What part of the target does the binder cover? It covers a mostly helical face of a DUF6457 domain-containing protein from Cellulomonas, where acidic and basic side chains surround small greasy patches, along with the loops beside it and the tail of the chain. The binder is an antibody Fv, a heavy-chain and a light-chain variable domain. All structures and binding outcomes here are computed, and none has been measured in a laboratory.

Target sequence: MTDDPRRAPGADLPQWVDHITALLGVKRSRVDLDRLLDLSSEVAHGVARPAVPVTMFVAGLAAADLPADEVVALLDRVERAAVTWTAAGDDAPADGPA

Starting binder: VH: QVQLQESGPGLVKPSETLSLTCTVSGGVSVSDRNEWGWIRQPPGKGLEWIGSILSNGRTIYNPSLKSRVTISVDTSKNQFSLKMNSMTAADTAVYYCARGAIVTVYGEEPEASTYVDYWGQGTLVTVSS VL: QSALTQPPSVSGAPGQRVAISCTGSSANGEPLNPVHWYQQLPRTAPKLLIYGNSKRASGVPDRFSGSQSGTSASLVITGLQPEDEADYFCQSLDLKTSSLVFGTGTKVTVL

Folding the sequences together gives this model.
């Protein structure tokens, strides 16, 4: 008998995305799952883990009614901000423009 | 003090690939949370942003150049690089490496934008047969 | 792709005031993103002058000032000095492409 297969945490995520997009009336093709997961990781690392759901909700509001290429640019702006984020009172102003 | 220095060949034949490197020094790392970019200026003309690479490796390119541009980073050498395929005479320019930064302007609504806080000295690249 | 238009040249005598406009082009007439300014002295790299519409970079004299309203931004130089003779470029962020967009450039001549 073959070993019982094990599912990694989140193995059902693509099926969940199929379900939630159908439930809420969003075309599945509008959701780039891999990009959103990568971006969420950058927000968690660069800002904070609790910032992820807030950021993704704000990005969703801003992305409504945008064409696909402008959604890509929007997500690029989010990623640019997350990667370059410094906490309030951090060293960014000290190493700012000469 | 952040310092950026371009290096690479000053002459490229038509249809060939340009390869430039920017060396970052002055107590900062390409791995630091920054944006690293390339900007060019044809002789006697204006500035054109080519693209940027973020410290996590994500690239953002000028849509008009995207099909022939690759920007990469080498953390072990504290460098980032530009490759541009299919060079033509129209690509003759001074090429600058640059560091990008974000500012938020607080008025009635907050607005954020990206600017360039440090520029390299520039290197002239001539495309000639 | 959004364009930022500047006058090709402006001139003034030492001590005078010059202003450089930077005007965005948008199908919607939307306001400009915050505008940044660079000074490029002859045969040198550009240098940051003003960022975030009106903030001076370190070491920039207060005779340089910037402002933005609607689809236009302005760089003003008061008390014009011979060393101010340079090219000046505005720059903004095009939100639709995440691109840095530079203005067409203005040559300032000191008479």
């Amino acid at each position: 008998m073959t070993d019982d297969p094990r599912r990694a945490p989140g193995a059902d995520l693509p099926q969940w995305v199929d379900h939630i997009t159908a439930l809420l009336g969003v075309k599945r093709s509008r959701v780039d799952l891999d990009r959103l997961l990568d971006l969420s990781s950058e927000v968690a690392h660069g800002v904070a883990r609790p910032a992820v759901p807030v950021t993704m909700f704000v990005a969703g509001l801003a992305a409504a009614d945008l064409p696909a290429d402008e959604v890509v640019a929007l997500l690029d702006r989010v990623e640019r901000a997350a990667v370059t984020w410094t906490a309030a009172g951090d060293d960014a102003p000290a190493d700012g423009p000469a | 003090q952040v310092q950026l220095q371009e290096s690479g060949p000053g002459l490229v034949k038509p249809s060939e690939t340009l390869s430039l490197t920017c060396t970052v020094s002055g107590g900062v790392s390409v791995s630091d949370r920054n944006e690293w970019g390339w900007i060019r200026q044809p002789p006697g003309k204006g500035l054109e942003w080519i693209g940027s690479i973020l410290s996590n490796g994500r690239t953002i390119y000028n849509p008009s150049l995207k099909s022939r541009v690759t920007i990469s980073v080498d953390t072990s050498k504290n460098q980032f690089s530009l490759k541009m395929n299919s060079m033509t005479a129209a690509d003759t320019a001074v090429y600058y490496c640059a560091r990008g930064a974000i500012v938020t302007v607080y008025g009635e609504e907050p607005e954020a934008s990206t600017y360039v806080d440090y520029w390299g000295q520039g290197t002239l690249v001539t495309v000639s047969s | 792709q959004s364009a930022l238009t500047q006058p090709p040249s402006v001139s003034g005598a030492p001590g005078q005031r010059v202003a450089i406009s930077c005007t965005g082009s948008s199908a919607n007439g939307e306001p400009l993103n915050p505008v940044h300014w660079y000074q490029q002295l002859p045969r040198t790299a550009p240098k940051l002058l003003i960022y975030g519409n009106s903030k001076r970079a370190s070491g920039v004299p207060d005779r340089f000032s910037g402002s933005q309203s609607g689809t236009s931004a302005s760089l003003v130089i008061t008390g014009l000095q011979p060393e101010d003779e340079a090219d000046y470029f505005c720059q903004s962020l095009d939100l639709k492409t995440s691109s840095l967009v530079f203005g067409t450039g203005t040559k300032v001549t000191v008479l």

How are residues numbered, and what is compared? Each chain is counted straight through from its first residue, not by an antibody scheme. Each design is the template, meaning the best binder so far, plus the edits named. At the start, heavy-chain Glu35 and Arg58 form salt bridges with target Arg80 and with target Asp76 and Glu79, while the light chain meets target Ala73, Arg77 and Pro97.

## Heavy-chain Leu54 with light-chain Ser58

If you tried isoleucine in place of heavy-chain Leu54 and phenylalanine in place of light-chain Ser58, what outcome for binding would you anticipate?

A large decline is predicted, so the template stays. In CDR-H2, Leu54 packs against target Glu79, Arg80 and Val83. In CDR-L2, Ser58 shares a backbone-to-backbone hydrogen bond with target Pro97. The model places neither new side chain with confidence. A changed shape at 54 or the added bulk at 58 may fit poorly, but the pair cannot be separated.

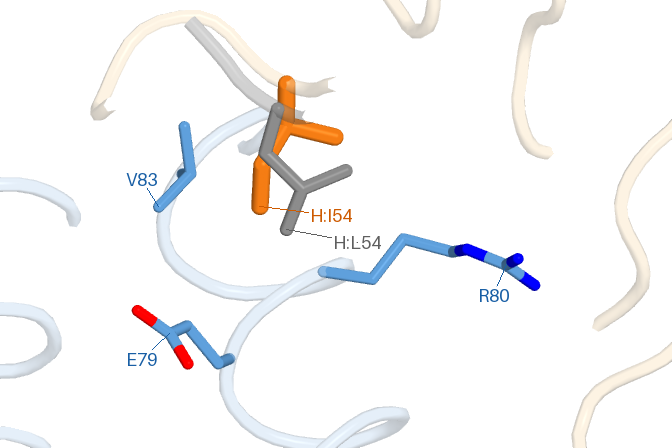
Isoleucine in place of heavy-chain Leu54, with the old side chain in gray, the new one in orange, and target Glu79, Arg80 and Val83 in blue. Each close-up shows one of several predicted models, with close polar atoms joined by dashes; the text counts only contacts that most of the models share.

## Light-chain Ser58

Does leucine in place of light-chain Ser58 hurt the binder's binding?

No, predicted binding is essentially unchanged, and the template stays. The backbone hydrogen bond to target Pro97 is gone, and leucine only grazes target Pro97 and Ala98. A larger greasy side chain seems tolerable here, though phenylalanine is bulkier still, so its part in the previous design remains open.

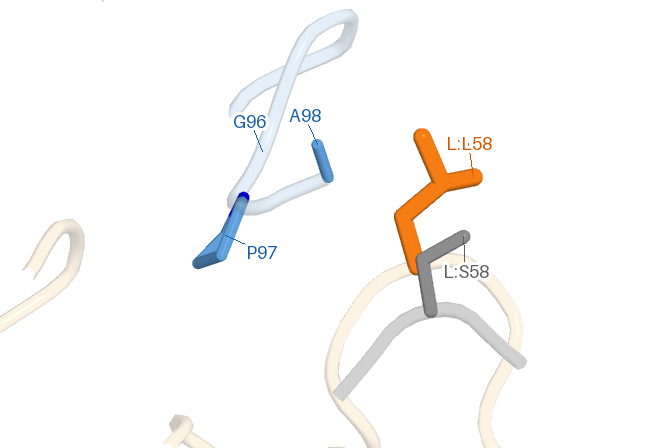
Leucine in place of light-chain Ser58, near target Gly96, Pro97 and Ala98.

## Heavy-chain Leu54 with Ile102

Would a design with valine in place of heavy-chain Leu54 and valine in place of heavy-chain Ile102 bind the target less well than the template?

Yes, less well, by prediction, and the template stays. Leu54 packs on target Glu79, Arg80 and Val83, while Ile102, in CDR-H3, packs on target Arg80 and Ala81. Neither valine is placed with confidence. Both edits shrink a greasy side chain, which may cost packing, but the design does not show which one matters more.

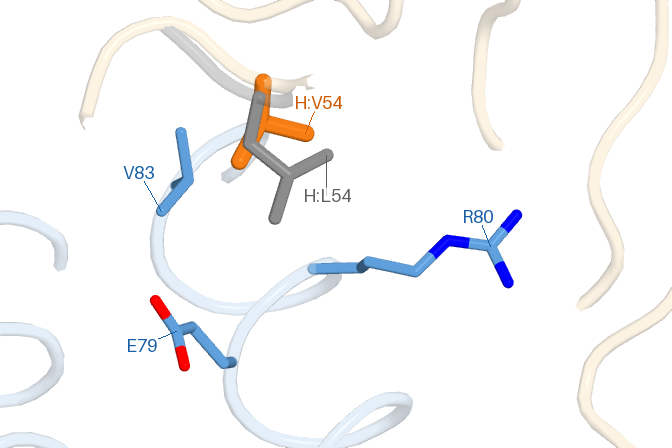
Valine in place of heavy-chain Leu54, near target Glu79, Arg80 and Val83.

## Light-chain Ser98

If you tried alanine in place of light-chain Ser98, what outcome for binding would you anticipate?

An improvement is predicted, and this design becomes the new template. In CDR-L3, the serine side chain hydrogen-bonds to the backbone of target Ala73. Alanine gives that up but still packs on Ala73, adds packing on target Arg77, and keeps its own backbone hydrogen bond to target Arg80. Nearby, light-chain Leu95 loses a backbone hydrogen bond to Arg77. A small, nonpolar side chain probably suits the contact with Ala73 better.

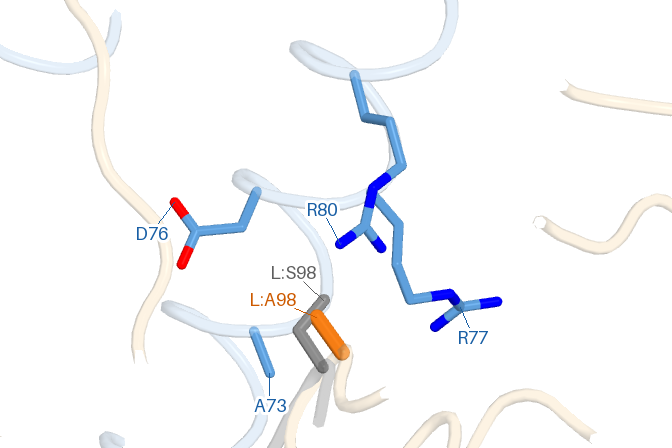
Alanine in place of light-chain Ser98, near target Ala73, Asp76, Arg77 and Arg80.

## Heavy-chain Asn56 with Asp117

Does serine in place of heavy-chain Asn56, together with leucine in place of heavy-chain Asp117, hurt binding?

No, it is predicted to help, and both edits are carried forward. In CDR-H2, Asn56 hydrogen-bonds to target Glu42 and Glu79; serine keeps only the bond to Glu79, and still packs on Glu42. In CDR-H3, Asp117 packs on target Ala94, whereas leucine packs on target Pro97. Heavy-chain Arg58 loses its salt bridge with Glu79. Greasy leucine may suit proline better than a charged side chain does, but the gain belongs to the pair.

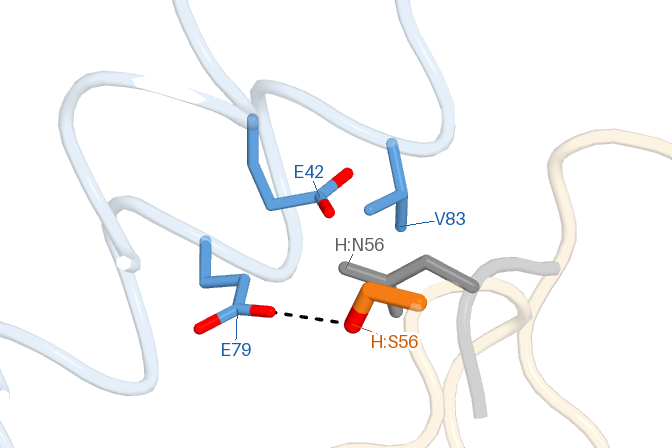
Serine in place of heavy-chain Asn56, near target Glu42, Glu79 and Val83.

## Light-chain Leu100

Would a design with lysine in place of light-chain Leu100 bind the target less well than the template?

Yes, far less well, according to the prediction, so the template stays. Leu100, in CDR-L3, makes only slight contact with target Arg80. Lysine brings a second positive charge close to that arginine, and repulsion is the likely reason for the loss. Heavy-chain Ile102 also stops packing on Arg80, and heavy-chain Arg33 trades a hydrogen bond to the backbone of target Ala82 for packing on target Gly46.

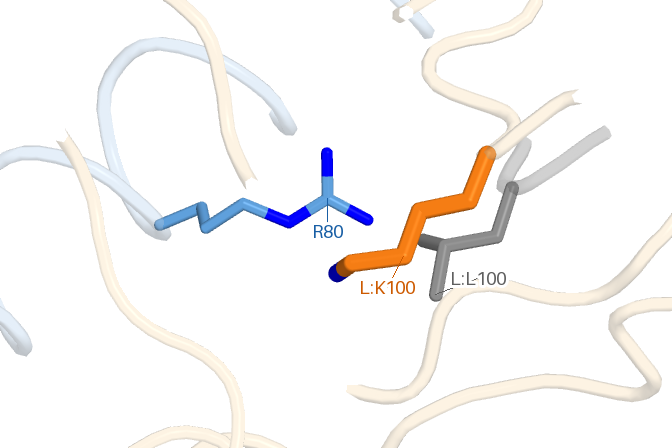
Lysine in place of light-chain Leu100, near target Arg80.

## Heavy-chain Asn34

If you tried tyrosine in place of heavy-chain Asn34, what outcome for binding would you anticipate?

Essentially no change is predicted, and the template stays. In CDR-H1, asparagine and tyrosine alike make only marginal contact with target Val83 and Thr84. Next door, heavy-chain Arg33 swaps a salt bridge with target Glu42 for hydrogen bonds to the backbone of target Gly46 and Trp85. These shifts may roughly cancel.

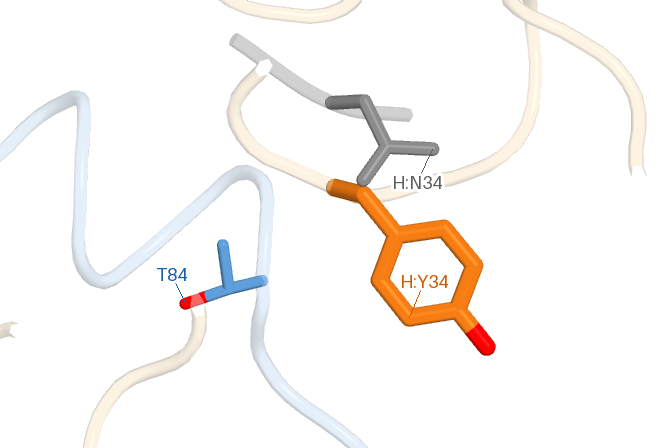
Tyrosine in place of heavy-chain Asn34, near target Thr84.

## Heavy-chain Asn34 with Gly100

Does tyrosine in place of heavy-chain Asn34, combined with valine in place of heavy-chain Gly100, hurt the binder's binding?

No, the prediction is that it helps, and the design becomes the new template. Tyr34 now packs on target Ala87, although Arg33 again loses its salt bridge with target Glu42. Position 100, in CDR-H3, has no steady target contact before or after. Since tyrosine alone changes little, the gain seems to need valine, alone or in combination, but the contacts do not show how valine contributes.

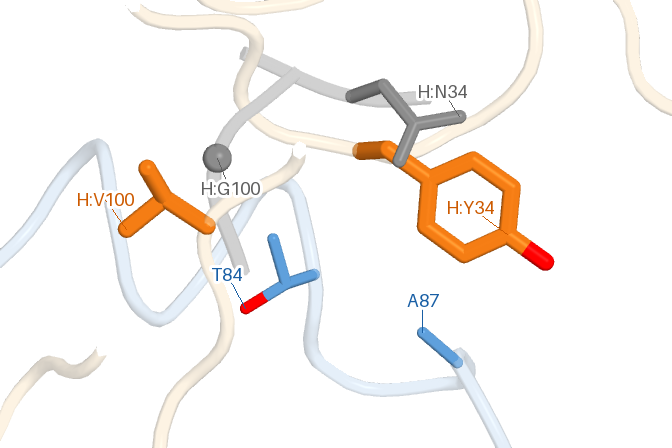
Tyrosine in place of heavy-chain Asn34 and valine in place of heavy-chain Gly100, near target Thr84 and Ala87.

## Heavy-chain Ile102

Would a design with valine in place of heavy-chain Ile102 bind the target less well than the template?

No, about as well, by prediction, and the template stays. Isoleucine packs on target Arg80 and Ala81; valine keeps the Arg80 contact and loses the other. Valine is only slightly smaller and equally greasy, which may be why little changes. This shifts suspicion for the earlier double-valine design towards Leu54, though the template has changed since then.

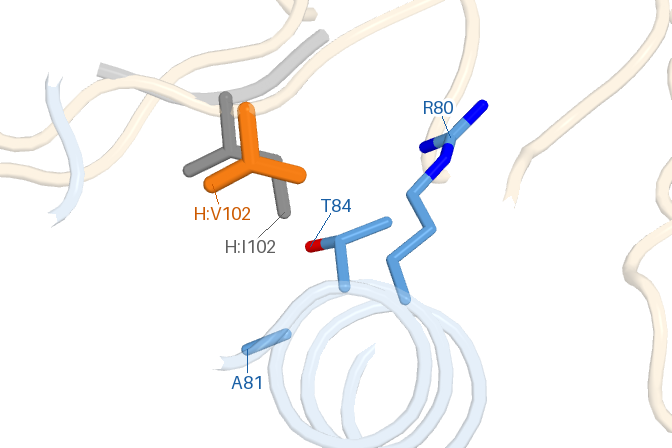
Valine in place of heavy-chain Ile102, near target Arg80, Ala81 and Thr84.

## Heavy-chain Ser55 with Tyr118

If you tried tryptophan in place of heavy-chain Ser55 and tryptophan in place of heavy-chain Tyr118, what outcome for binding would you anticipate?

A large decline is predicted, and the template stays. Ser55, in CDR-H2, makes faint contact with target Val83; its replacement packs there and hydrogen-bonds to the Val83 backbone. Tyr118, in CDR-H3, only brushes target Pro93, while tryptophan packs on target Gly96 and Pro97. The new contacts look favorable, so they do not explain the loss. The added bulk may strain the fit, at one site or both.

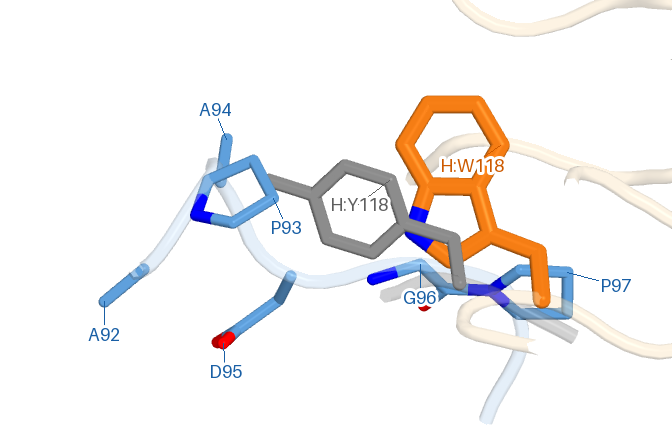
Tryptophan in place of heavy-chain Tyr118, near target Ala92, Pro93, Ala94, Asp95, Gly96 and Pro97.

## Light-chain Tyr51 with Ala98

Does glycine in place of light-chain Tyr51, along with glutamate in place of light-chain Ala98, hurt binding?

Yes, it is predicted to hurt binding badly, and the template stays. Tyr51, a framework residue, packs on target Asp91. Ala98 packs on target Ala73 and holds Arg80 through its backbone. Neither replacement is placed with confidence. Glutamate is larger and charged where a small, nonpolar side chain fits, a plausible problem, but losing the tyrosine ring could matter as well.

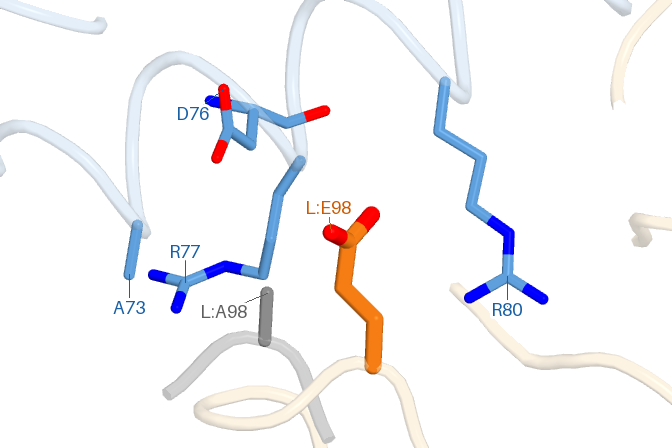
Glutamate in place of light-chain Ala98, near target Ala73, Asp76, Arg77 and Arg80.

## Heavy-chain Arg33 with light-chain Ser58

Would a design with glutamine in place of heavy-chain Arg33 and valine in place of light-chain Ser58 bind the target less well than the template?

Yes, less well, by prediction, and the template stays. The Arg33 side chain hydrogen-bonds to the backbone of target Ala82 and Val83 and packs on Val83; glutamine keeps only the packing. In this template Ser58 hydrogen-bonds to target Asp95, whereas valine merely skims target Pro97. The lost hydrogen bonds probably contribute, in shares that cannot be told apart.

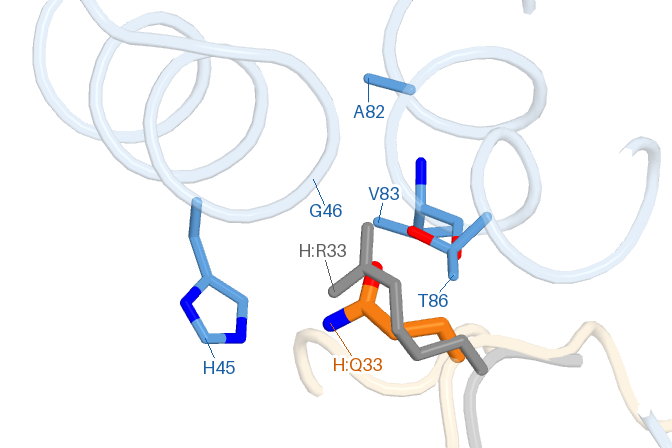
Glutamine in place of heavy-chain Arg33, near target His45, Gly46, Ala82, Val83 and Thr86.

## Heavy-chain Ile60

If you tried glutamate in place of heavy-chain Ile60, what outcome for binding would you anticipate?

A large decline is predicted, and the template stays. Ile60, in CDR-H2, packs on target Asp76. Glutamate has no confident placement, but it would bring a negative charge towards an aspartate, so repulsion is the likely trouble.

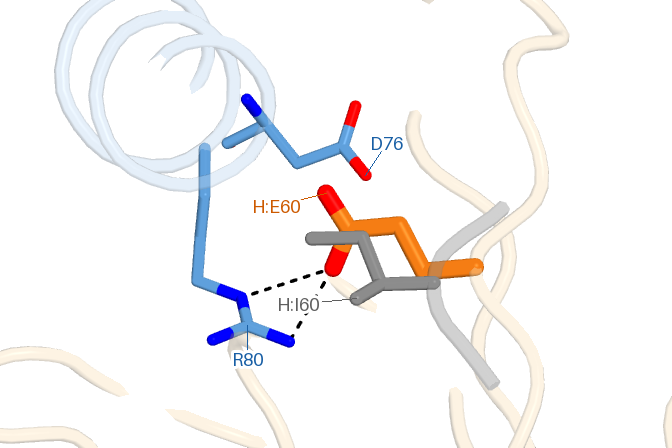
Glutamate in place of heavy-chain Ile60, near target Asp76 and Arg80.

## Heavy-chain Tyr115 with Leu117

Does phenylalanine in place of heavy-chain Tyr115, with aspartate in place of heavy-chain Leu117, hurt the binder's binding?

Yes, it is predicted to hurt binding, and the template stays. Both residues sit in CDR-H3. The Tyr115 side chain hydrogen-bonds to the backbone of target Asp90; phenylalanine lacks the hydroxyl and packs on target Pro97 instead. Leu117 packs on target Pro93, and aspartate moves to Pro97. Heavy-chain Tyr118 and light-chain Tyr51 gain packing on the tail, at Ala98 and Pro97. The missing hydrogen bond may matter, but aspartate's share is unresolved.

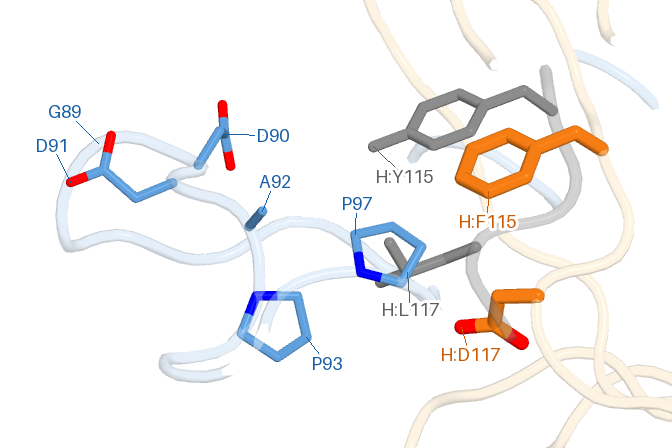
Aspartate in place of heavy-chain Leu117 and phenylalanine in place of heavy-chain Tyr115, near target Gly89, Asp90, Asp91, Ala92, Pro93 and Pro97.

## Heavy-chain Arg33 with Arg58

Would a design with tryptophan in place of heavy-chain Arg33 and tryptophan in place of heavy-chain Arg58 bind the target less well than the template?

Yes, far less well, by prediction, and the template stays. Trp33 packs on target His45, Gly46 and Val83 but loses arginine's hydrogen bonds to the Ala82 and Val83 backbone. Arg58 has a salt bridge with target Asp76, despite sitting near target Arg35; Trp58 offers Asp76 only a hydrogen bond. Losing positive charge beside acidic residues is a likely cost, though the two edits are not separated.

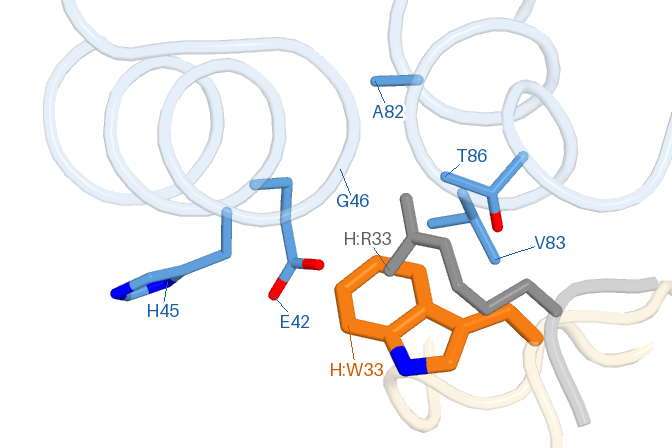
Tryptophan in place of heavy-chain Arg33, near target Glu42, His45, Gly46, Ala82, Val83 and Thr86.

## Heavy-chain Ser55

If you tried arginine in place of heavy-chain Ser55, what outcome for binding would you anticipate?

A decline is predicted, and the template stays. Arginine gains a salt bridge with target Glu42 and packs on target Val83, which serine hardly reaches. Meanwhile heavy-chain Arg33 loses its packing on Val83 and its hydrogen bond to the Ala82 backbone. The large newcomer may be crowding out Arg33.

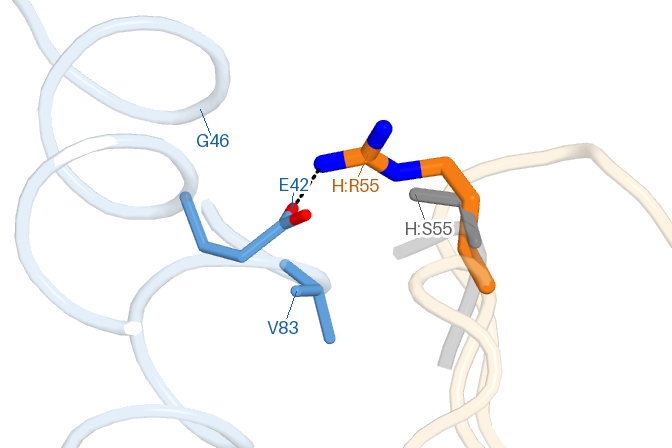
Arginine in place of heavy-chain Ser55, near target Glu42, Gly46 and Val83.

## Heavy-chain Arg58 with Ile60

Does tryptophan in place of heavy-chain Arg58, plus asparagine in place of heavy-chain Ile60, hurt binding?

Yes, a large loss is predicted, and the template stays. Trp58 hydrogen-bonds to target Asp76 and packs on Asp76 and Glu79, but the salt bridge is gone. Ile60 gives up its packing on Asp76, and asparagine scarcely meets target Arg80. New salt bridges from heavy-chain Arg33 to target Glu42 and from Arg99 to target Asp91 do not rescue the design. Loss of the positive charge at 58 may again weigh heavily, but the edits came together.

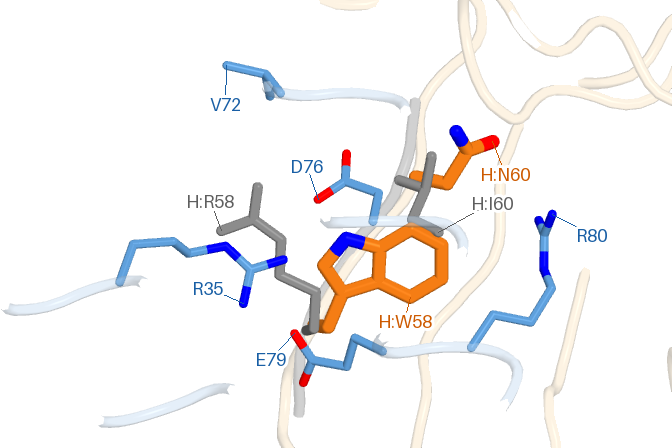
Tryptophan in place of heavy-chain Arg58 and asparagine in place of heavy-chain Ile60, near target Arg35, Val72, Asp76, Glu79 and Arg80.

## Heavy-chain Tyr34 with light-chain Ala98

Would a design with asparagine in place of heavy-chain Tyr34 and serine in place of light-chain Ala98 bind the target less well than the template?

Yes, less well, by prediction, and the template stays. Asn34 loses the packing on target Ala87 and barely meets Val83 and Thr84. Ser98 regains its side-chain hydrogen bond to the Ala73 backbone and keeps the other contacts. That extra bond does not offset the loss, in line with the earlier gain from alanine at 98, though position 34 may share the blame.

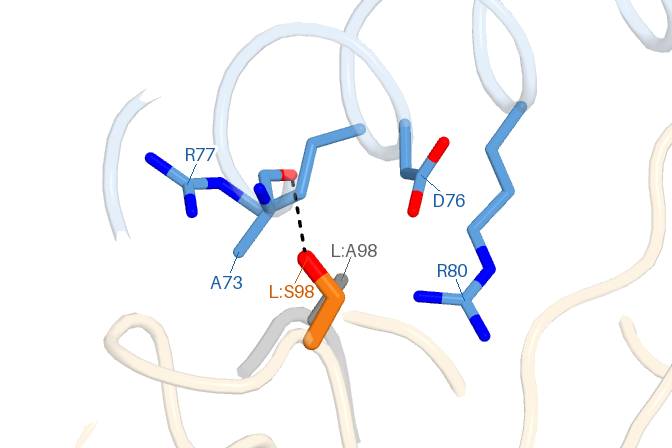
Serine in place of light-chain Ala98, near target Ala73, Asp76, Arg77 and Arg80.

## The best design

Which design is best overall? It is the one with tyrosine at heavy-chain 34, serine at 56, valine at 100 and leucine at 117, plus alanine at light-chain 98. It is predicted to bind far better than the starting binder, though confidence in its modelled interface is only moderate.

Final binder: VH: QVQLQESGPGLVKPSETLSLTCTVSGGVSVSDRYEWGWIRQPPGKGLEWIGSILSSGRTIYNPSLKSRVTISVDTSKNQFSLKMNSMTAADTAVYYCARVAIVTVYGEEPEASTYVLYWGQGTLVTVSS VL: QSALTQPPSVSGAPGQRVAISCTGSSANGEPLNPVHWYQQLPRTAPKLLIYGNSKRASGVPDRFSGSQSGTSASLVITGLQPEDEADYFCQSLDLKTASLVFGTGTKVTVL

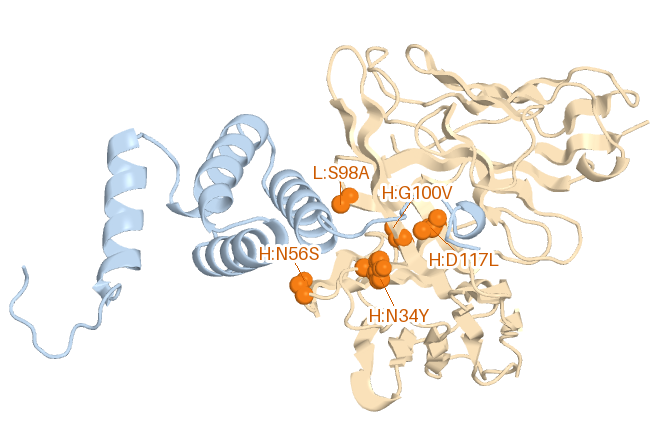
The whole final complex, with the target in pale blue, the binder in pale orange, and the side chains that differ from the start as orange spheres.

## What this target wants from a binder

Which positions carry the interface, and what do they need? The predictions favor a heavy chain that meets the acidic helix face with positive charge: Arg58 beside target Asp76, and Arg33 reaching the backbone of Ala82 and Val83. Both were replaced only in combination, so their separate worth is uncertain. Ile60 should stay greasy, since glutamate alone is costly there. Leucine looks best at 54, while 102 accepts valine. Tyrosine at 115 and leucine at 117 appear to suit the loop and tail, with the same doubt about paired edits.

On the light chain, position 98 favors small, nonpolar alanine over serine. Position 58 tolerates leucine in one template, so its needs are less clear.

What should be avoided? Positive charge at light-chain 100, near target Arg80, and negative charge at heavy-chain 60, near target Asp76. Large side chains at heavy-chain 55 also fare badly, even when they add contacts: a new contact is not, by itself, a predicted gain.